A tryptophan on a helix marks one end of this site, which continues along an exposed β-strand and around a loop bearing lysines and hydrophobic side chains. The target is a bacterial acylphosphatase-like domain-containing protein, possibly just one domain of it, and the binder is a nanobody. All structures and binding effects here are computed, and none is measured.

Target sequence: MTKTKNRKLQMNILGKHEKIWTQLFLRTKINTFGLSLHGVEHYSSDHSELVVSGESRNLWKFIKSLKSPMFFVKLDKIVFTFLD

Starting nanobody: QVQLVESGGALVQPGGSLRLSCAASGFTVSSATMRWYRQAPGKEREWVAGISAGGGATSYEDSVKGRFTISRDDARNTVYLQMNSLKPEDTAVYYCAAVVEDEGEYFVLEQYWGQGTQVTVSS

Numbering is sequential along each chain and follows no antibody scheme. Substitutions are always in the binder, and the residues they touch are the target's. Each mutant is built on and compared with the baseline, the best design so far.

E110->R reverses the charge of a CDR3 glutamate that rests against target K77. The substitution is expected to reduce affinity. The mutant has no reliable modelled pose, but an arginine beside that lysine probably turns attraction into repulsion.

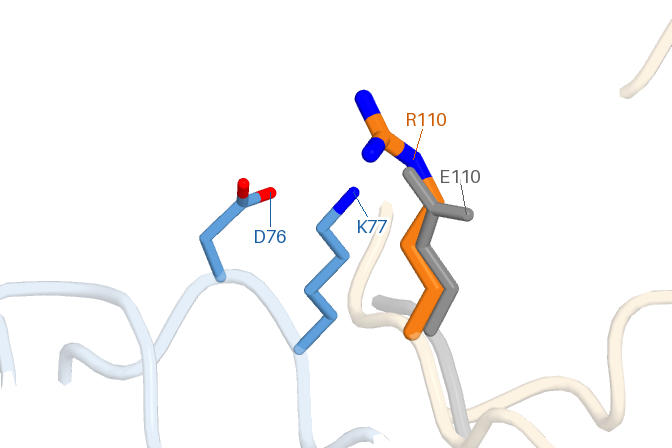
E110->R beside target D76 and K77, with the old side chain gray, the new one orange and the target's residues blue. The close-ups each come from a single predicted structure, whose polar contacts are dashed; the text counts only contacts that most of the models share.

F107->A removes a CDR3 ring that lies against target W60, I63 and F80, at a position whose backbone hydrogen-bonds to that of F80. Predicted binding is much weaker. No convincing complex emerges, and a methyl group is likely too small to cover this hydrophobic patch.

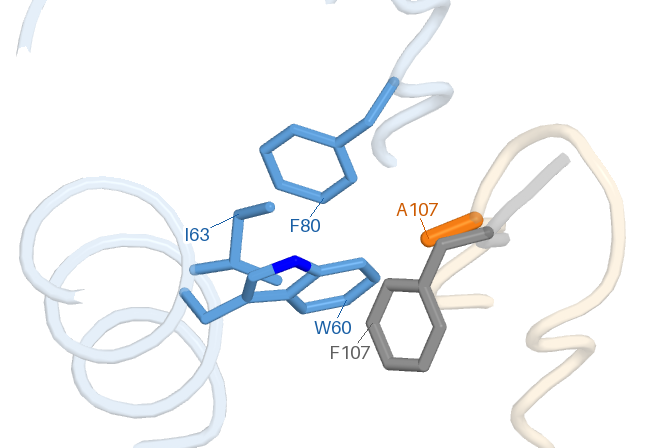
F107->A with target W60, I63 and F80.

R35->F replaces a CDR1 arginine that hydrogen-bonds to the backbone of target K67 and leans on P69. This is predicted to be strongly deleterious. The binder's placement becomes uncertain; a rigid, bulky ring may fit poorly against this stretch of backbone.

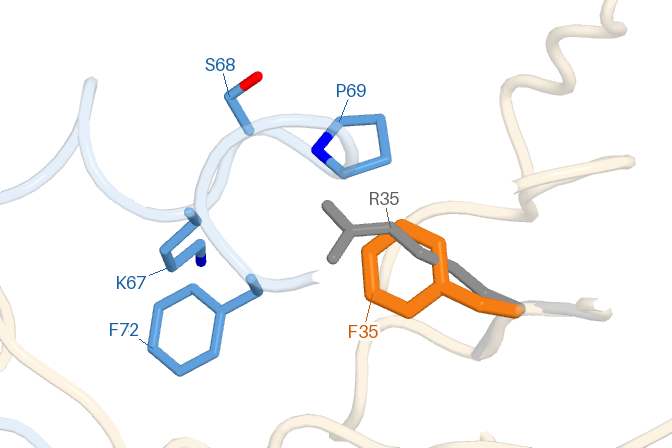
R35->F, laid onto the baseline pose, near target K67, S68, P69 and F72.

F107->G/L109->D changes two hydrophobic CDR3 residues. F107 covers target W60, I63 and F80, while L109 touches K67 and F80 and pairs with the backbone of I78. The combination is expected to hurt affinity badly. No dependable pose remains. Both substitutions strip away nonpolar surface, though this mutant cannot apportion the loss.

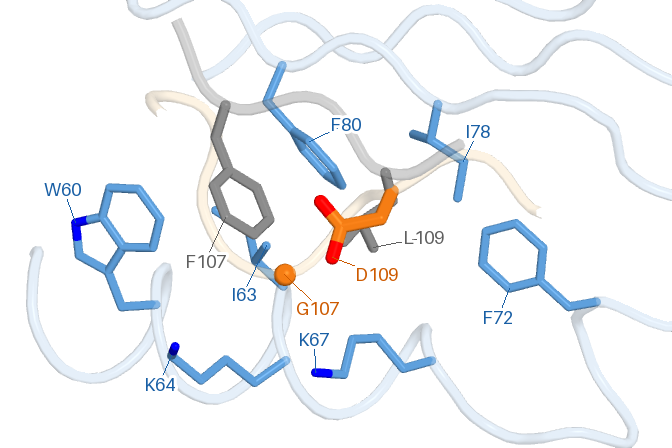
F107->G/L109->D, overlaid on the baseline pose, with target W60, I63, K67, I78 and F80.

L109->D alone alters the leucine lying against target K67 and F80 and leaves F107 in place. It is predicted to diminish binding sharply, again without a trustworthy pose. The aspartate is therefore damaging by itself, probably because burying a charge beside F80 costs more than any attraction to K67 repays.

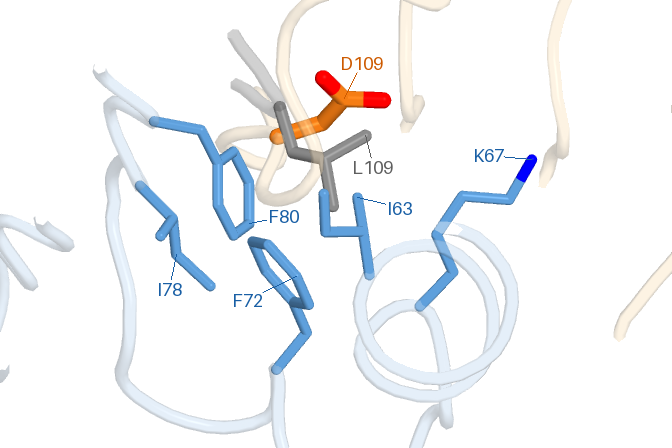
L109->D, superimposed on the baseline pose, among target K67, F72, I78 and F80.

V108->F/L109->F enlarges the valine touching target K77 and V79 along with the leucine touching K67 and F80. Predicted binding is weaker. Both positions keep their partners, F109 also reaches I63 and F72, and binder R45 now meets V73. The added contacts do not explain the loss, although either ring could be crowding the paired strands.

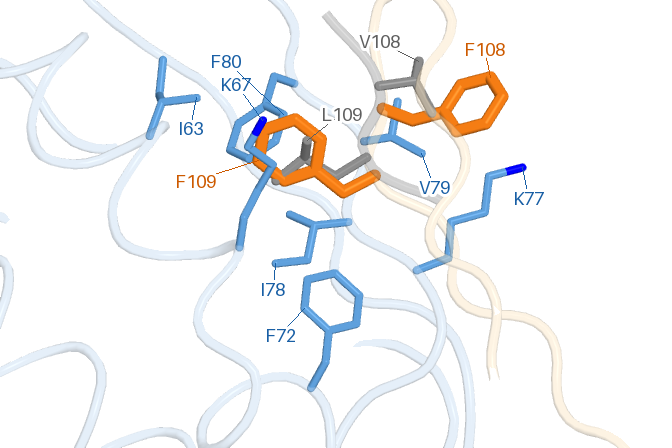
V108->F/L109->F with target I63, K67, F72, K77, V79 and F80.

F107->P puts proline where the binder covers target W60 and I63 and pairs with F80. Affinity is expected to fall steeply. The complex cannot be placed with confidence. Proline lacks both the large side chain and a backbone NH, so it plausibly disrupts packing and strand pairing together.

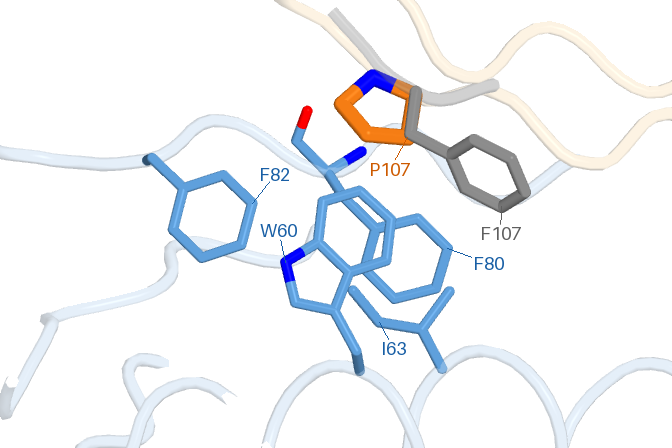
F107->P near target W60, I63, F80 and F82.

R35->S/Y106->E shortens the arginine at target K67 and P69 and replaces a CDR3 tyrosine resting on T81. The pair is predicted to be beneficial and becomes the baseline. S35 only grazes P69, while E106 lies against V79 and hydrogen-bonds to T81. Binder S31 and T33 gain hydrogen bonds to K67, and L109 reaches L66. Less bulk at 35 may let CDR1 settle closer, but either substitution could contribute.

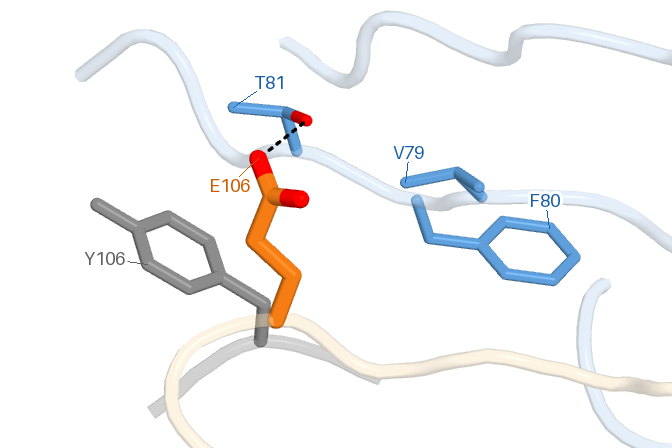
Y106->E with target V79, F80 and T81.

S35->G removes the small side chain that just brushes target P69. The mutant is expected to reduce affinity greatly. G35 makes no lasting target contact, yet so slight a lost touch hardly explains the effect. Glycine may loosen the binder's own strand.

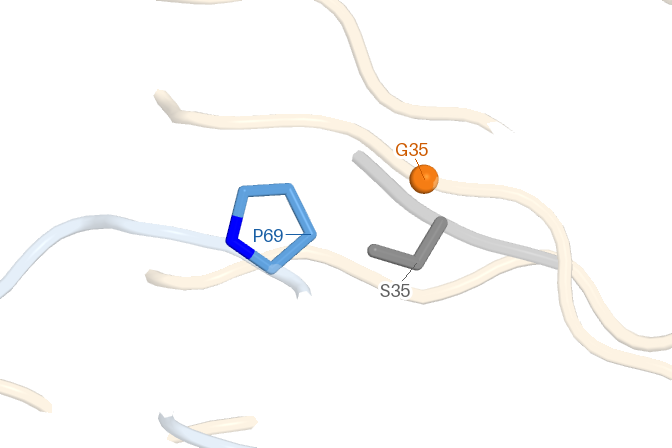
S35->G beside target P69.

D102->E lengthens a CDR3 acid that has no persistent contact with the target. The change is predicted to be neutral, and D102 stays. The glutamate also finds no partner, so the target presumably sees little difference.

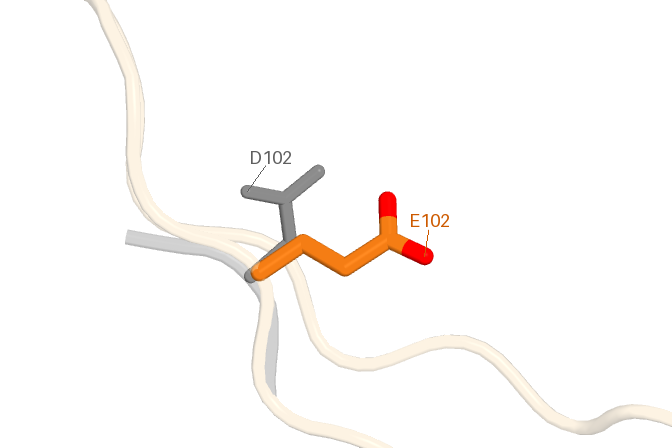
D102->E, with no target residue close enough to be drawn.

F107->T sets a small, partly polar residue in place of the ring on target W60, I63 and F80. This is predicted to diminish binding. T107 keeps W60, F80 and the backbone pairing but no longer reaches I63. Binder E106 gains packing against T81, while E101 loses its packing against K67. Incomplete coverage of the patch is a likely cause.

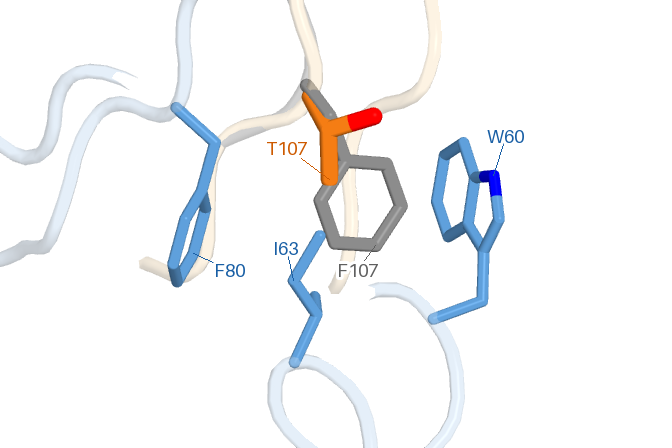
F107->T against target W60, I63 and F80.

F107->I exchanges the same ring on target W60, I63 and F80 for a branched aliphatic chain. Predicted binding is weaker. I107 retains all three partners and the backbone bond, though binder S31 loses its hydrogen bond to K67. Hydrophobicity alone seems insufficient, and branching next to the backbone, shared with threonine, may fill the patch less well.

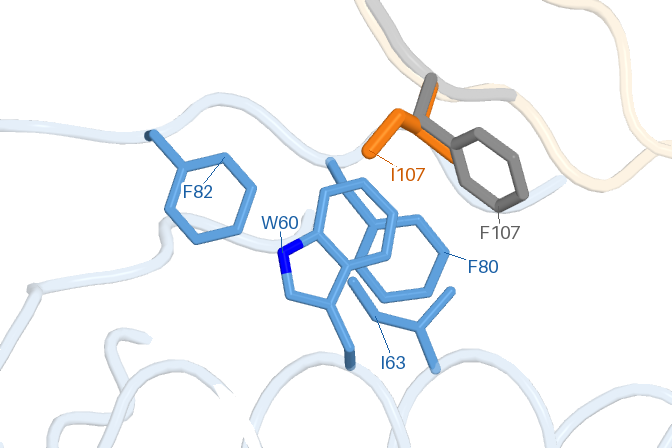
F107->I with target W60, I63, F80 and F82.

V99->L extends a CDR3 valine that touches target K67 and F72. The substitution is expected to enhance affinity and is carried forward. L99 has the same partners, while the hydrogen bonds from binder S31 and T33 to K67 disappear, as does the contact of L109 with L66. These changes do not account for the gain; the longer side chain may simply fit more snugly.

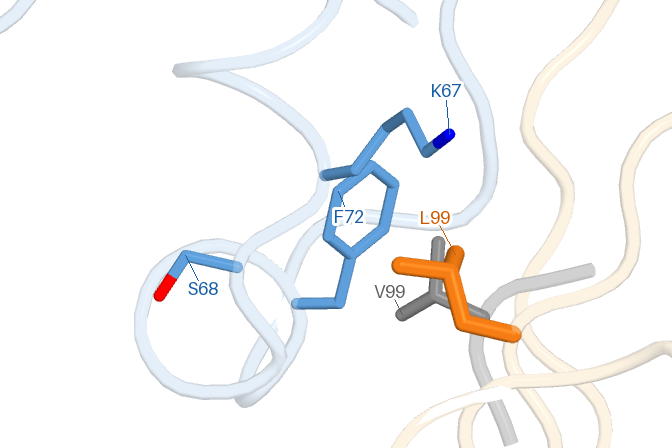
V99->L near target K67, S68 and F72.

F107->L offers leucine in place of the ring covering target W60, I63 and F80. Predicted binding is about the same, so the baseline keeps phenylalanine. L107 holds those contacts and the backbone pairing, although binder E101 stops packing against K67. Aromaticity appears dispensable here, perhaps because leucine, like phenylalanine, branches one carbon farther out than isoleucine.

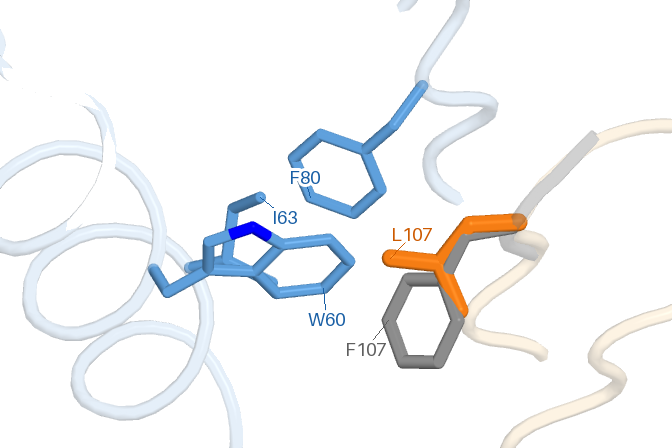
F107->L beside target W60, I63 and F80.

Q111->R replaces a CDR3 glutamine that lies on target F72, hydrogen-bonds to its backbone and pairs with the backbone of D76. It is predicted to be highly deleterious. R111 keeps these interactions and adds a salt bridge to D76, hydrogen bonds to the V73 and L75 backbones, and packing against V73. Elsewhere, binder Y37 loses its packing on P69, E106 its bond to T81, and F107 its contact with W60. Accommodating arginine may shift the whole binder at the expense of distant contacts.

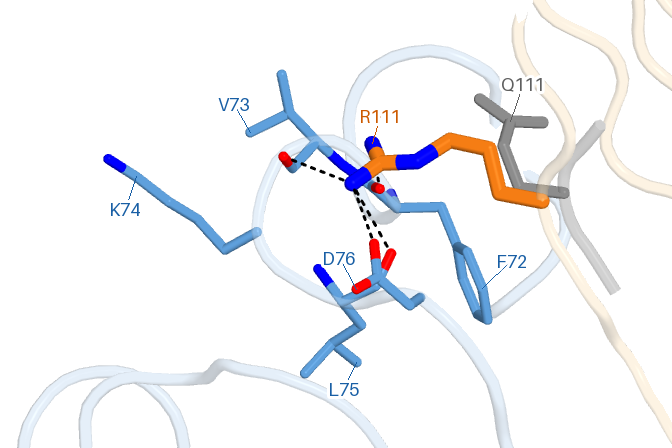
Q111->R along target F72, V73, K74, L75 and D76.

S35->R restores the starting arginine where serine skims target P69. The reversion is expected to hurt binding severely. Arginine now hydrogen-bonds to the S68 and F71 backbones and presses against F71 and F72, while binder T33 and W47 gain bonds to the target backbone. However, framework Y37 loses its hold on P69, and E44 its salt bridge to K74. Bulk at 35 probably displaces the target loop, and this single substitution supports a role for serine in the earlier paired gain.

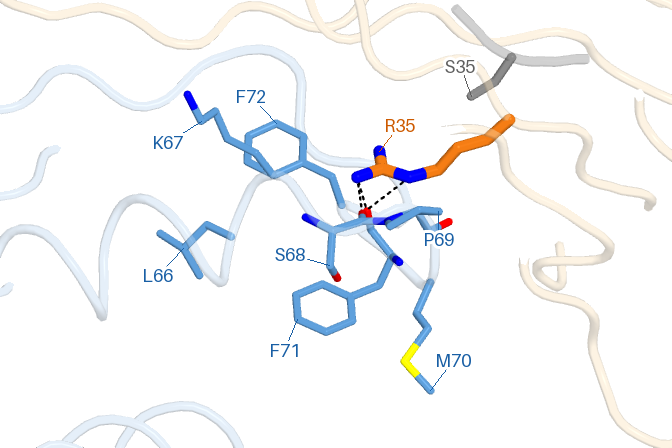
S35->R with target K67, S68, P69, F71 and F72.

E101->K reverses the charge of a CDR3 glutamate that lies along target K67 and forms a salt bridge with it. Predicted binding is far weaker. No reliable pose is found, most likely because an ion pair gives way to two neighbouring positive charges.

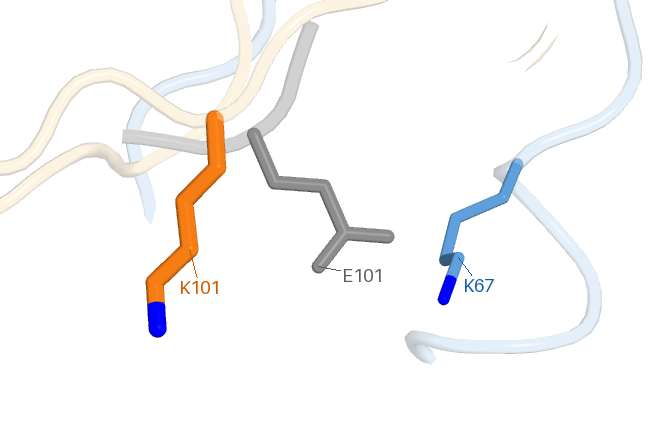
E101->K, laid onto the baseline pose, beside target K67.

F107->Y adds a hydroxyl to the ring on target W60, I63 and F80. This is predicted to boost binding, and the mutant becomes the baseline. Y107 preserves the packing and the backbone pairing, and binder L109 regains L66. No hydrogen bond to the target appears for the hydroxyl, so the reason is uncertain; the ring may sit a little differently.

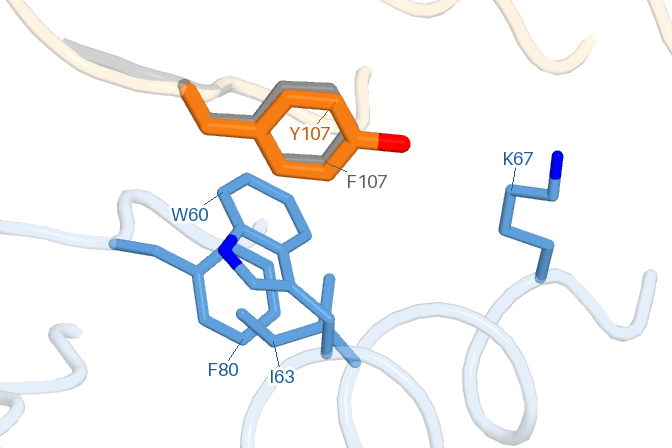
F107->Y among target W60, I63, K67 and F80.

The best design overall carries R35->S/V99->L/Y106->E/F107->Y. Its predicted binding is much stronger than that of the start, and its interface is modelled with confidence.

Final nanobody: QVQLVESGGALVQPGGSLRLSCAASGFTVSSATMSWYRQAPGKEREWVAGISAGGGATSYEDSVKGRFTISRDDARNTVYLQMNSLKPEDTAVYYCAALVEDEGEEYVLEQYWGQGTQVTVSS

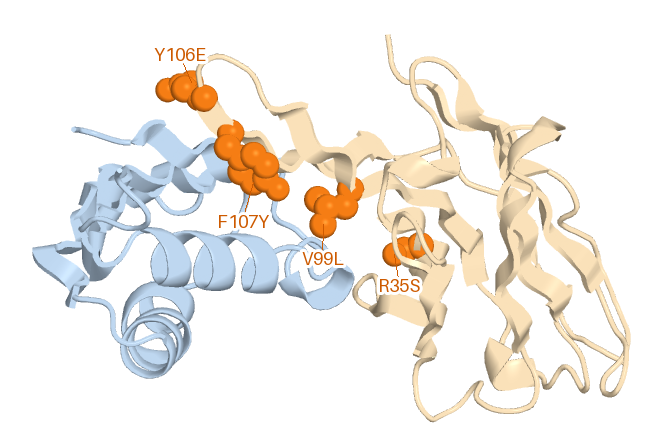
The final complex, with the target pale blue, the binder pale orange and the side chains that differ from the start as orange spheres.

The predictions favor a binder whose CDR3 runs along the target's exposed strand, with the backbones of 107, 109 and 111 bonded to target F80, I78 and D76. Position 107 needs a large, mostly nonpolar side chain over target W60, I63 and F80. Tyrosine does best, phenylalanine and leucine follow, isoleucine and threonine fall short, and alanine and proline are very costly. Leucine suits both 99 and 109, near target K67 and F72, whereas aspartate at 109 or phenylalanines at both 108 and 109 are disfavored.

Around this core, the predictions favor acids facing the target's lysines, with E101 at K67 and E110 at K77, and penalize charge reversal at either. Binder E106 bonds to target T81, though its own contribution is never isolated. Framework Y37, E44 and W47 hold the target segment from P69 to K74 and remain untested. Beside that segment, serine at 35 is preferred to glycine or a bulky residue, and glutamine at 111 to arginine. Larger side chains that gain local contacts while loosening the rest of the interface are best avoided.